The target is the pyrroloquinoline quinone biosynthesis peptide chaperone PqqD, from Alphaproteobacteria.

Target sequence: MTALRERAVVSLRSVPSLPKHVRIQYDPLRQAFAVLSPEKIFWPNDVSLDILRRCDGRSTVGDIIAGLAADYEAEQEAVATDVIAFLQEWSDKLLVRL

Starting minibinder sequence: HLSKIQREALIFGQNRLKYFDDVLVDVSDSADIIRAAIRQMKKILKFAESIPSEEYRRLAERTKEVIEKAKALLQ

A model of the two together, with the target as the first chain:
């Protein structure tokens, strides 16, 4: 009998990190950073990469949002929506640990 | 011999290949994931074969070896 497994849900208090099977490396041919995974390689946009670079296992999602909002001179609420959606999607794919 | 961009792309390819060689043991029970890894490695191979240099020839040979290792896991 298998217990129901709960989805990890992003919150402002989550402290995201990259799993060890996920690596970020510059791809000089595409002139873009690649994210390596066993099934697929990704070339996320600059904003997504900035989020991933802040997933250091020490910063909360709230900290990440505040830092990005400051760097982009953007409203925190708009940044929060994008960061939370991104992290939820990537956590669901097992590319980010919450 | 190799330009700066070619040297950087070589290192990127070598690192990707090592990544696949390391991960195959962890995914050996999933044929779909192994096939996806093989598809990624075939792109590395095609690129390496397109550059006439000893370093890229050796990358191509190493890539073929890891592809065969992955195919063996498919049974």
């Amino acid at each position: 009998m298998t217990a129901l497994r709960e989805r990890a849900v992003v919150s402002l208090r989550s402290v995201p990190s990259l799993p060890k099977h996920v690596r970020i490396q510059y791809d000089p041919l595409r002139q873009a950073f690649a994210v390596l995974s066993p099934e697929k390689i990704f070339w996320p946009n600059d904003v997504s990469l900035d989020i991933l670079r802040r997933c250091d296992g020490r910063s909360t999602v709230g900290d990440i949002i505040a830092g990005l909002a400051a760097d982009y001179e953007a409203e925190q609420e708009a940044v929060a929506t994008d960061v939370i959606a991104f992290l939820q999607e990537w956590s669901d794919k097992l590319l980010v640990r919450l | 011999h190799l330009s700066k961009i070619q040297r950087e792309a070589l290192i990127f390819g070598q690192n990707r290949l090592k990544y696949f060689d390391d991960v195959l043991v962890d995914v050996s029970d999933s044929a779909d994931i192994i096939r996806a890894a093989i598809r990624q490695m075939k792109k590395i191979l095609k690129f390496a074969e397109s550059i006439p240099s000893e370093e890229y020839r050796r990358l191509a040979e190493r890539t073929k070896e890891v592809i065969e290792k992955a195919k063996a896991l498919l049974q």

All structures and changes in binding described here are predictions, not measurements.

## Round 1: Glu8Asp

Glu8Asp, in the binder's first helix, increased predicted affinity over the starting design and was kept. The glutamate had rested against the target's Pro28, while the aspartate touched both that residue and neighboring Leu29. A shorter side chain with the same charge may have fitted this loop more closely.

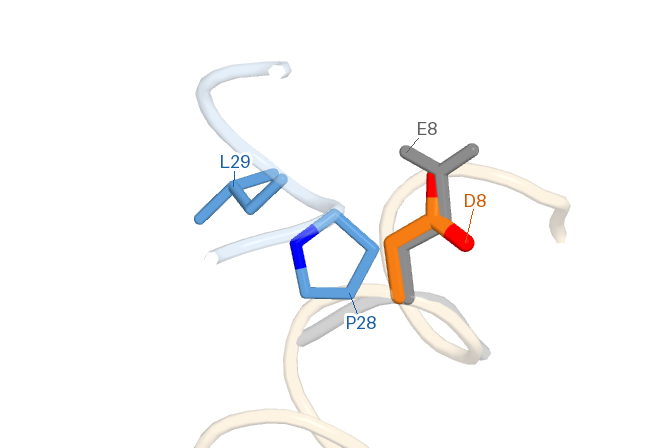
Glu8Asp beside target Pro28 and Leu29, with the old binder laid onto the new pose; the old side chain is gray, the new one orange and target residues blue. Only one of the repeated predictions is pictured each time, with dashes for its possible hydrogen bonds; the text follows the consensus of the predictions, so the two can differ.

## Round 2: Asp26Ile

Asp26Ile was predicted to be very damaging and was dropped. This first-helix aspartate had touched the target's Lys20 and formed a salt bridge with its Arg23. With isoleucine, the binder could not be placed reliably, perhaps because a purely hydrophobic group was a poor partner for that positively charged patch.

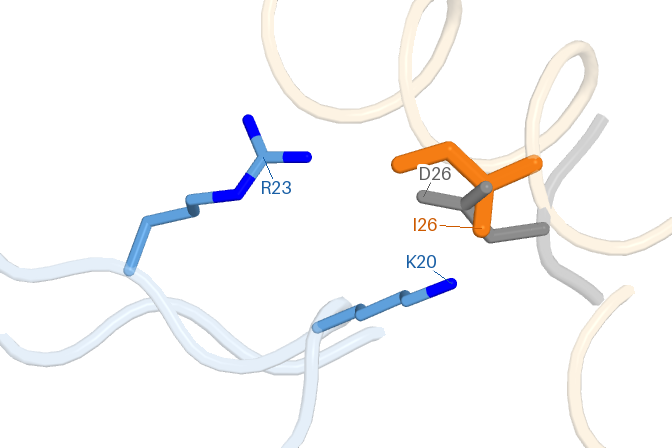
Asp26Ile laid onto the earlier design's pose, with target Lys20 and Arg23.

## Round 3: Ile11Asn

Predicted affinity decreased with Ile11Asn, so isoleucine stayed. From the first helix it had leaned on the target's Pro28, whereas asparagine found no lasting partner. A proline ring offers a nonpolar surface, which probably suited the hydrocarbon side chain better than an amide.

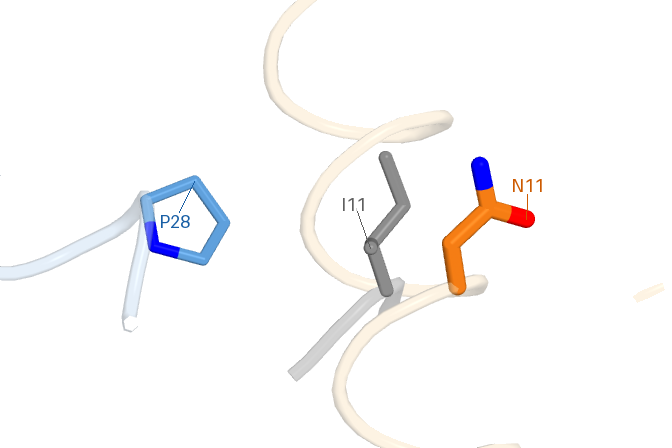
Ile11Asn next to target Pro28.

## Round 4: Ile33Lys

Ile33Lys, in the second helix, was expected to help greatly and joined Glu8Asp in the best design so far. Isoleucine had touched only the target's Pro38. Lysine preserved that contact, reached target His21 and formed a salt bridge with target Glu39. Its long carbon chain apparently did the isoleucine's packing job while delivering a positive charge to an acidic neighbor.

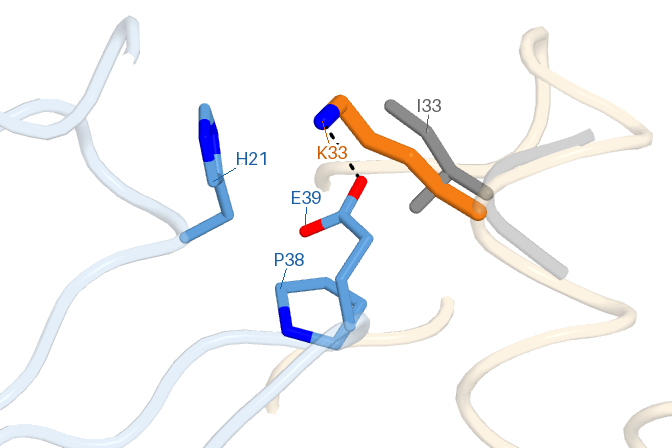
Ile33Lys with target His21, Pro38 and Glu39.

## Round 5: Ile5Glu/Asp26Thr

The pair Ile5Glu/Asp26Thr was predicted to be advantageous, and both mutations were carried forward. Binder position 5, early in the first helix, only grazed the target's Leu29 before and after. Threonine at 26 gave up the salt bridge to target Arg23 but stayed against Lys20 and added His21 in the same target loop. That packing might explain the gain, although neither mutation was tried alone.

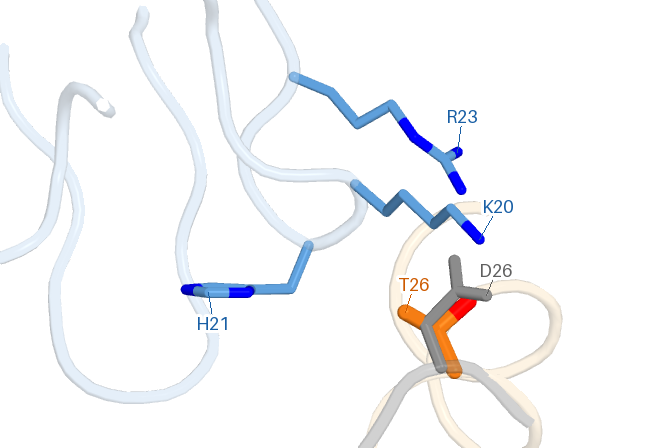
Asp26Thr with target Lys20, His21 and Arg23.

## Round 6: Asp8Ile/Phe12Asn

Asp8Ile/Phe12Asn was expected to hurt and was set aside. Isoleucine at 8 met the same target residues as aspartate had. In the middle of the first helix, however, Phe12 had lain against the target's Asp27, Ala34 and Trp43, and asparagine touched only Pro28 instead. Losing the broad aromatic ring was a plausible cause, though the effects of the two mutations could not be separated.

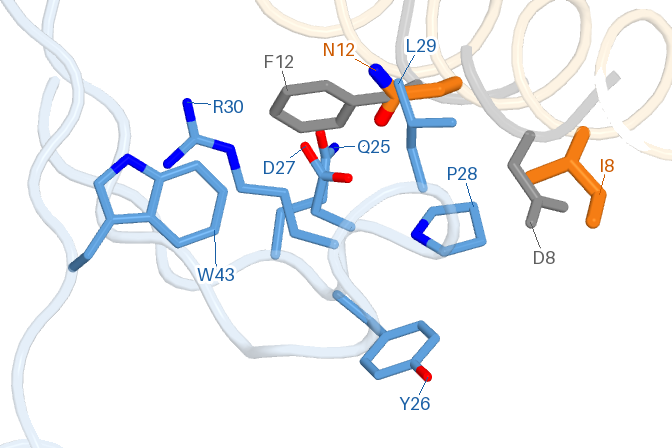
Asp8Ile/Phe12Asn with target Gln25 through Arg30 and Trp43.

## Round 7: Phe12Arg

Phe12Arg sharply decreased predicted affinity and was not kept. Where phenylalanine had covered the target's Asp27, Ala34 and Trp43, arginine gave no dependable model of the complex. Even with an aspartate nearby, the site seemed to prefer a nonpolar ring to a flexible, positively charged chain.

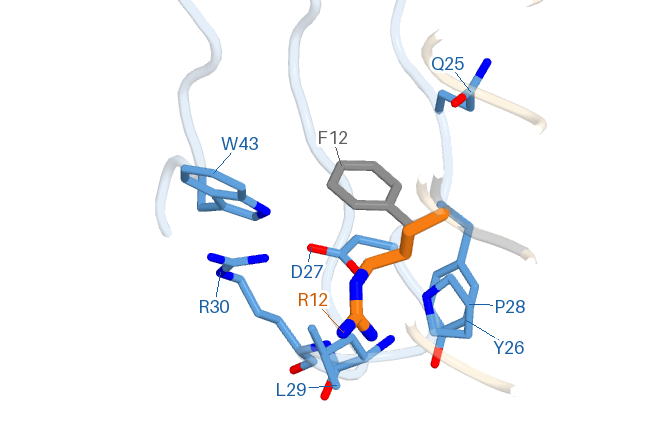
Phe12Arg laid onto the earlier design's pose, with target Gln25 through Arg30 and Trp43.

## Round 8: Phe12Asn/Gln40Tyr

Together, Phe12Asn/Gln40Tyr were predicted to be highly damaging, leaving the best design so far unchanged. Asparagine at 12 again reached only the target's Pro28. On the second helix, Gln40 had hydrogen-bonded to the backbone of target Ser37 and Pro38 and rested on Lys40; tyrosine instead lay against target Glu39 and bonded to its backbone. Disturbing both helices' contacts may have compounded the cost, despite a new salt bridge between binder Arg16 and target Asp27.

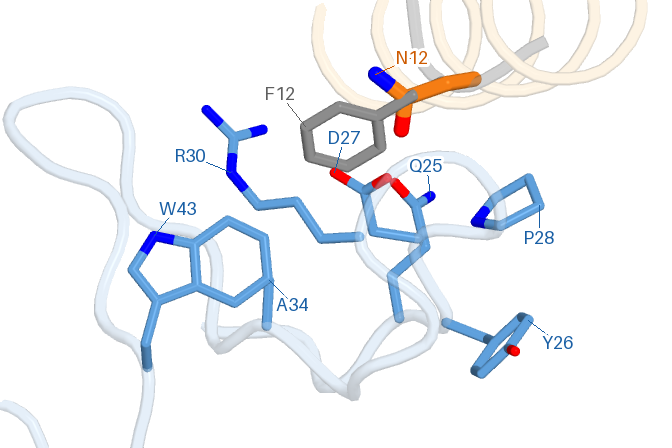
Phe12Asn with target residues including Asp27, Pro28, Ala34 and Trp43.

## Round 9: Lys33Ile/Ala36Ile

With Lys33Ile/Ala36Ile, predicted affinity decreased steeply, and neither mutation was retained. Isoleucine at 33 still touched the target's His21 and Pro38 but could not form the salt bridge to Glu39. One turn along the second helix, Ala36 had sat against target Glu39, and its larger replacement also met Pro38. The binder shifted, and its Asp8 and Ile11 lost contact with target Pro28. Lost charge and added bulk could both have contributed.

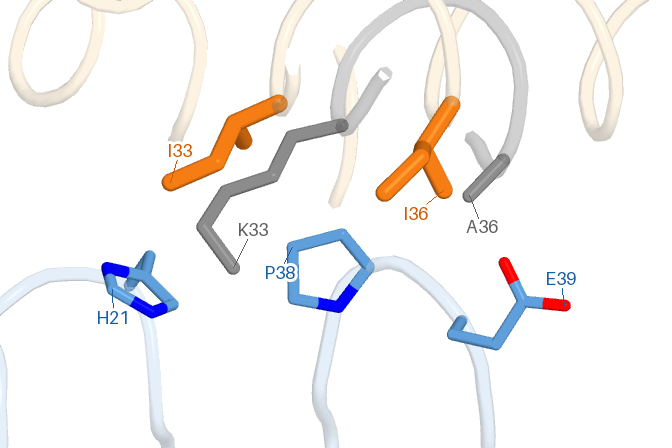
Lys33Ile/Ala36Ile with target His21, Pro38 and Glu39.

## Round 10: Tyr19Leu/Lys33Leu

Tyr19Leu/Lys33Leu was expected to hurt badly and was discarded. Tyr19, in the first helix, had hydrogen-bonded to the backbone of the target's His21 while nestling against its Arg23, Leu36 and Ser37. Leucine side chains could supply neither that bond nor Lys33's salt bridge to target Glu39. This was a likely reason, but the variant had no trustworthy bound structure to confirm it.

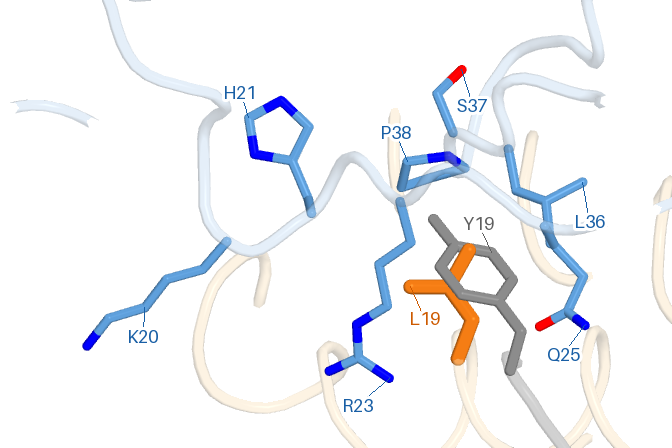
Tyr19Leu with target residues including His21, Arg23, Leu36 and Ser37.

## Round 11: Thr26His

Thr26His was predicted to be tolerated, with essentially no change, so threonine remained. Histidine held on to the target's Lys20 but lost contact with its His21. That contact therefore seemed dispensable at this position, a reason for caution in crediting it for the gain in round 5.

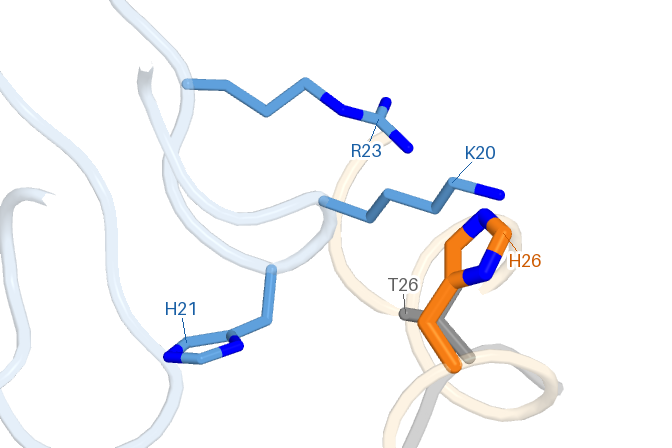
Thr26His with target Lys20, His21 and Arg23.

## Round 12: Thr26Gln/Val27Ser

A large decrease in predicted affinity followed Thr26Gln/Val27Ser, and the pair was dropped. Both original residues, late in the first helix, had touched the target's His21, with threonine also meeting Lys20. The variant's placement was uncertain. Serine may have removed useful nonpolar surface, or glutamine may have fitted poorly.

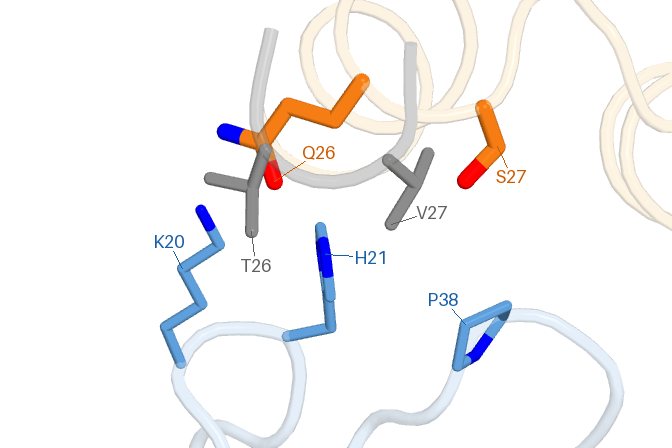
Thr26Gln/Val27Ser with target Lys20, His21 and Pro38.

## Round 13: Asp22Thr

Asp22Thr was predicted to be severely damaging, so aspartate stayed. Either residue at this first-helix position only brushed the target's Arg23, and the contacts did not explain the result. Losing a negative charge near the arginine was one possibility; threonine's weaker tendency to form helices was another.

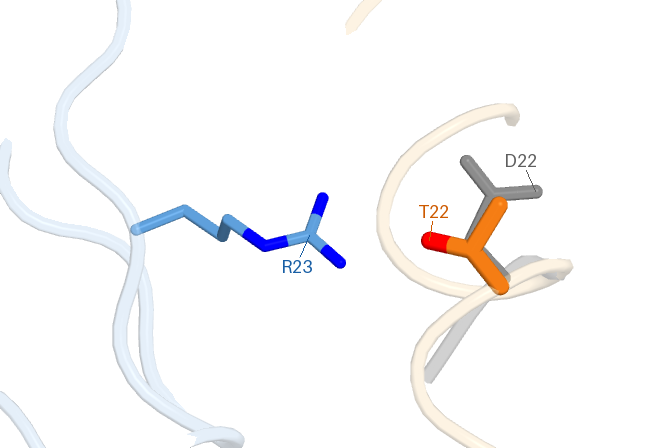
Asp22Thr near target Arg23.

## Round 14: Gln40Asn

Gln40Asn was expected to hurt and was not adopted. The shorter amide hydrogen-bonded to the target backbone at Pro38 and Glu39 rather than Ser37 and Pro38, and no longer touched target Lys40. On the other helix, binder Phe12 and Arg16 also lost some packing. Glutamine's extra reach may have let both helices sit well at once.

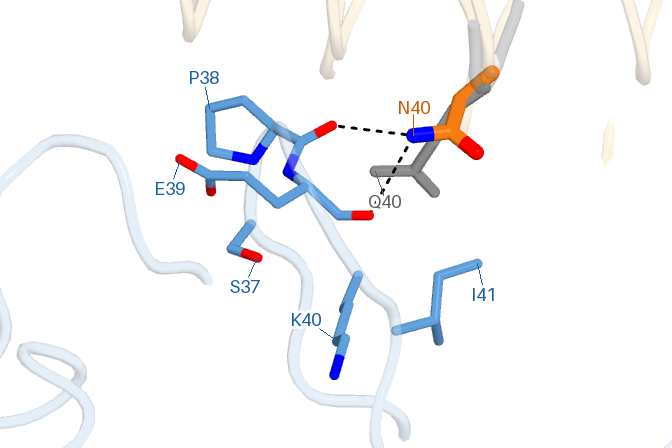
Gln40Asn with target Ser37 through Ile41.

## Round 15: Asn15Leu/Val23His

Asn15Leu/Val23His greatly decreased predicted affinity and was left behind. In the first helix, Asn15 had made only glancing contact with the target's Gln25, while Val23 had rested on its His21. No convincing bound arrangement emerged for the variant. A larger, more polar residue at 23 might have crowded the target, but the leucine could also have been responsible.

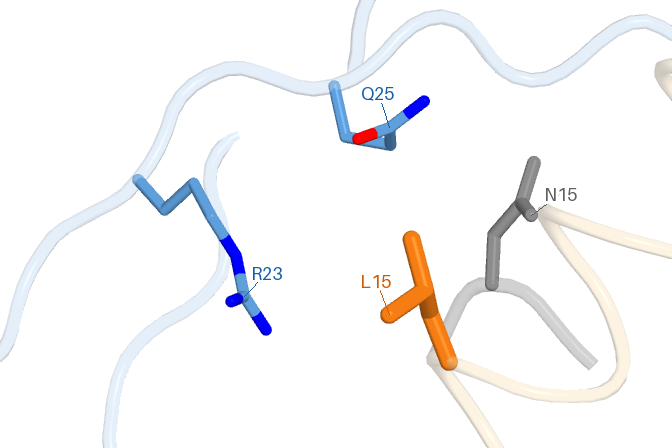
Asn15Leu with target Arg23 and Gln25.

## Round 16: Ala36Ile

On its own, Ala36Ile was predicted to be very damaging, and alanine was retained. Its methyl group had fitted against the target's Glu39, whereas isoleucine left the binder without a well-defined position. Together with round 9, this suggested little room for a branched side chain there, even with the binder's Lys33 present.

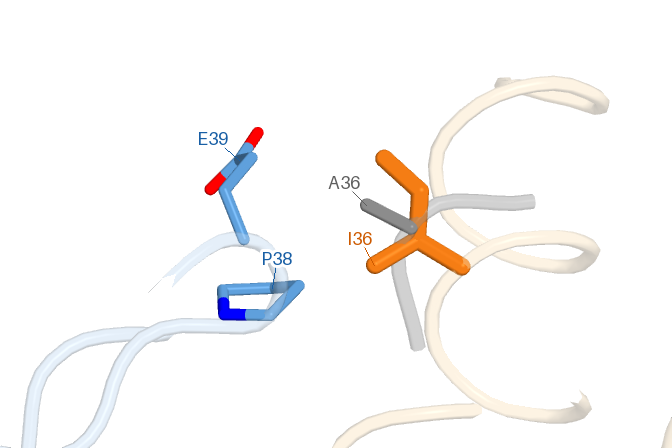
Ala36Ile with target Pro38 and Glu39.

## The best design and its lessons

The best design overall carried Ile5Glu/Glu8Asp/Asp26Thr/Ile33Lys. Its predicted affinity was far higher than the starting design's, and its interface was modelled with confidence.

Final sequence: HLSKEQRDALIFGQNRLKYFDDVLVTVSDSADKIRAAIRQMKKILKFAESIPSEEYRRLAERTKEVIEKAKALLQ

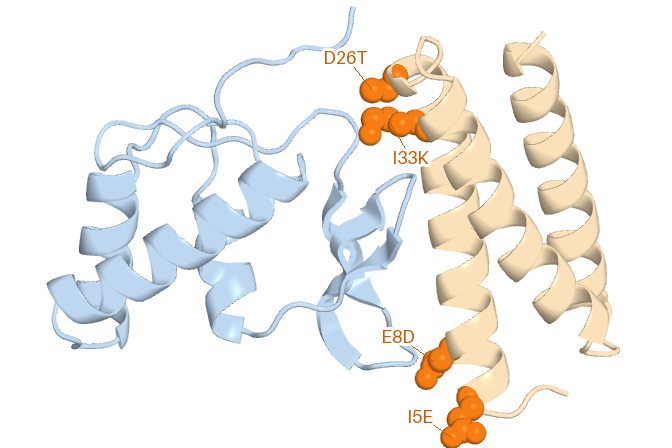
The final complex, with the target pale blue, the binder pale orange and side chains that differ from the start as orange spheres.

On the binder's first helix, the predictions favor a short aspartate at 8 and a nonpolar isoleucine at 11 against the target's Pro28 loop, with phenylalanine at 12 covering target Ala34 and Trp43. They also favor aspartate at 22 and a polar residue such as threonine or histidine at 26. Binder Tyr19, Val23 and Val27, gathered around target His21, look worth preserving, although each was changed only alongside another mutation.

On the second helix, they favor side chains matched to the target's Pro38–Glu39 loop: lysine at 33 for packing and a salt bridge, a small alanine at 36, and glutamine at 40 with the length to reach the backbone of target Ser37 and Pro38. The changes to avoid, by these predictions, are polar or charged replacements at 11 and 12, threonine at 22, isoleucine at 26, loss of the positive charge at 33, added bulk at 36 and a shorter amide at 40.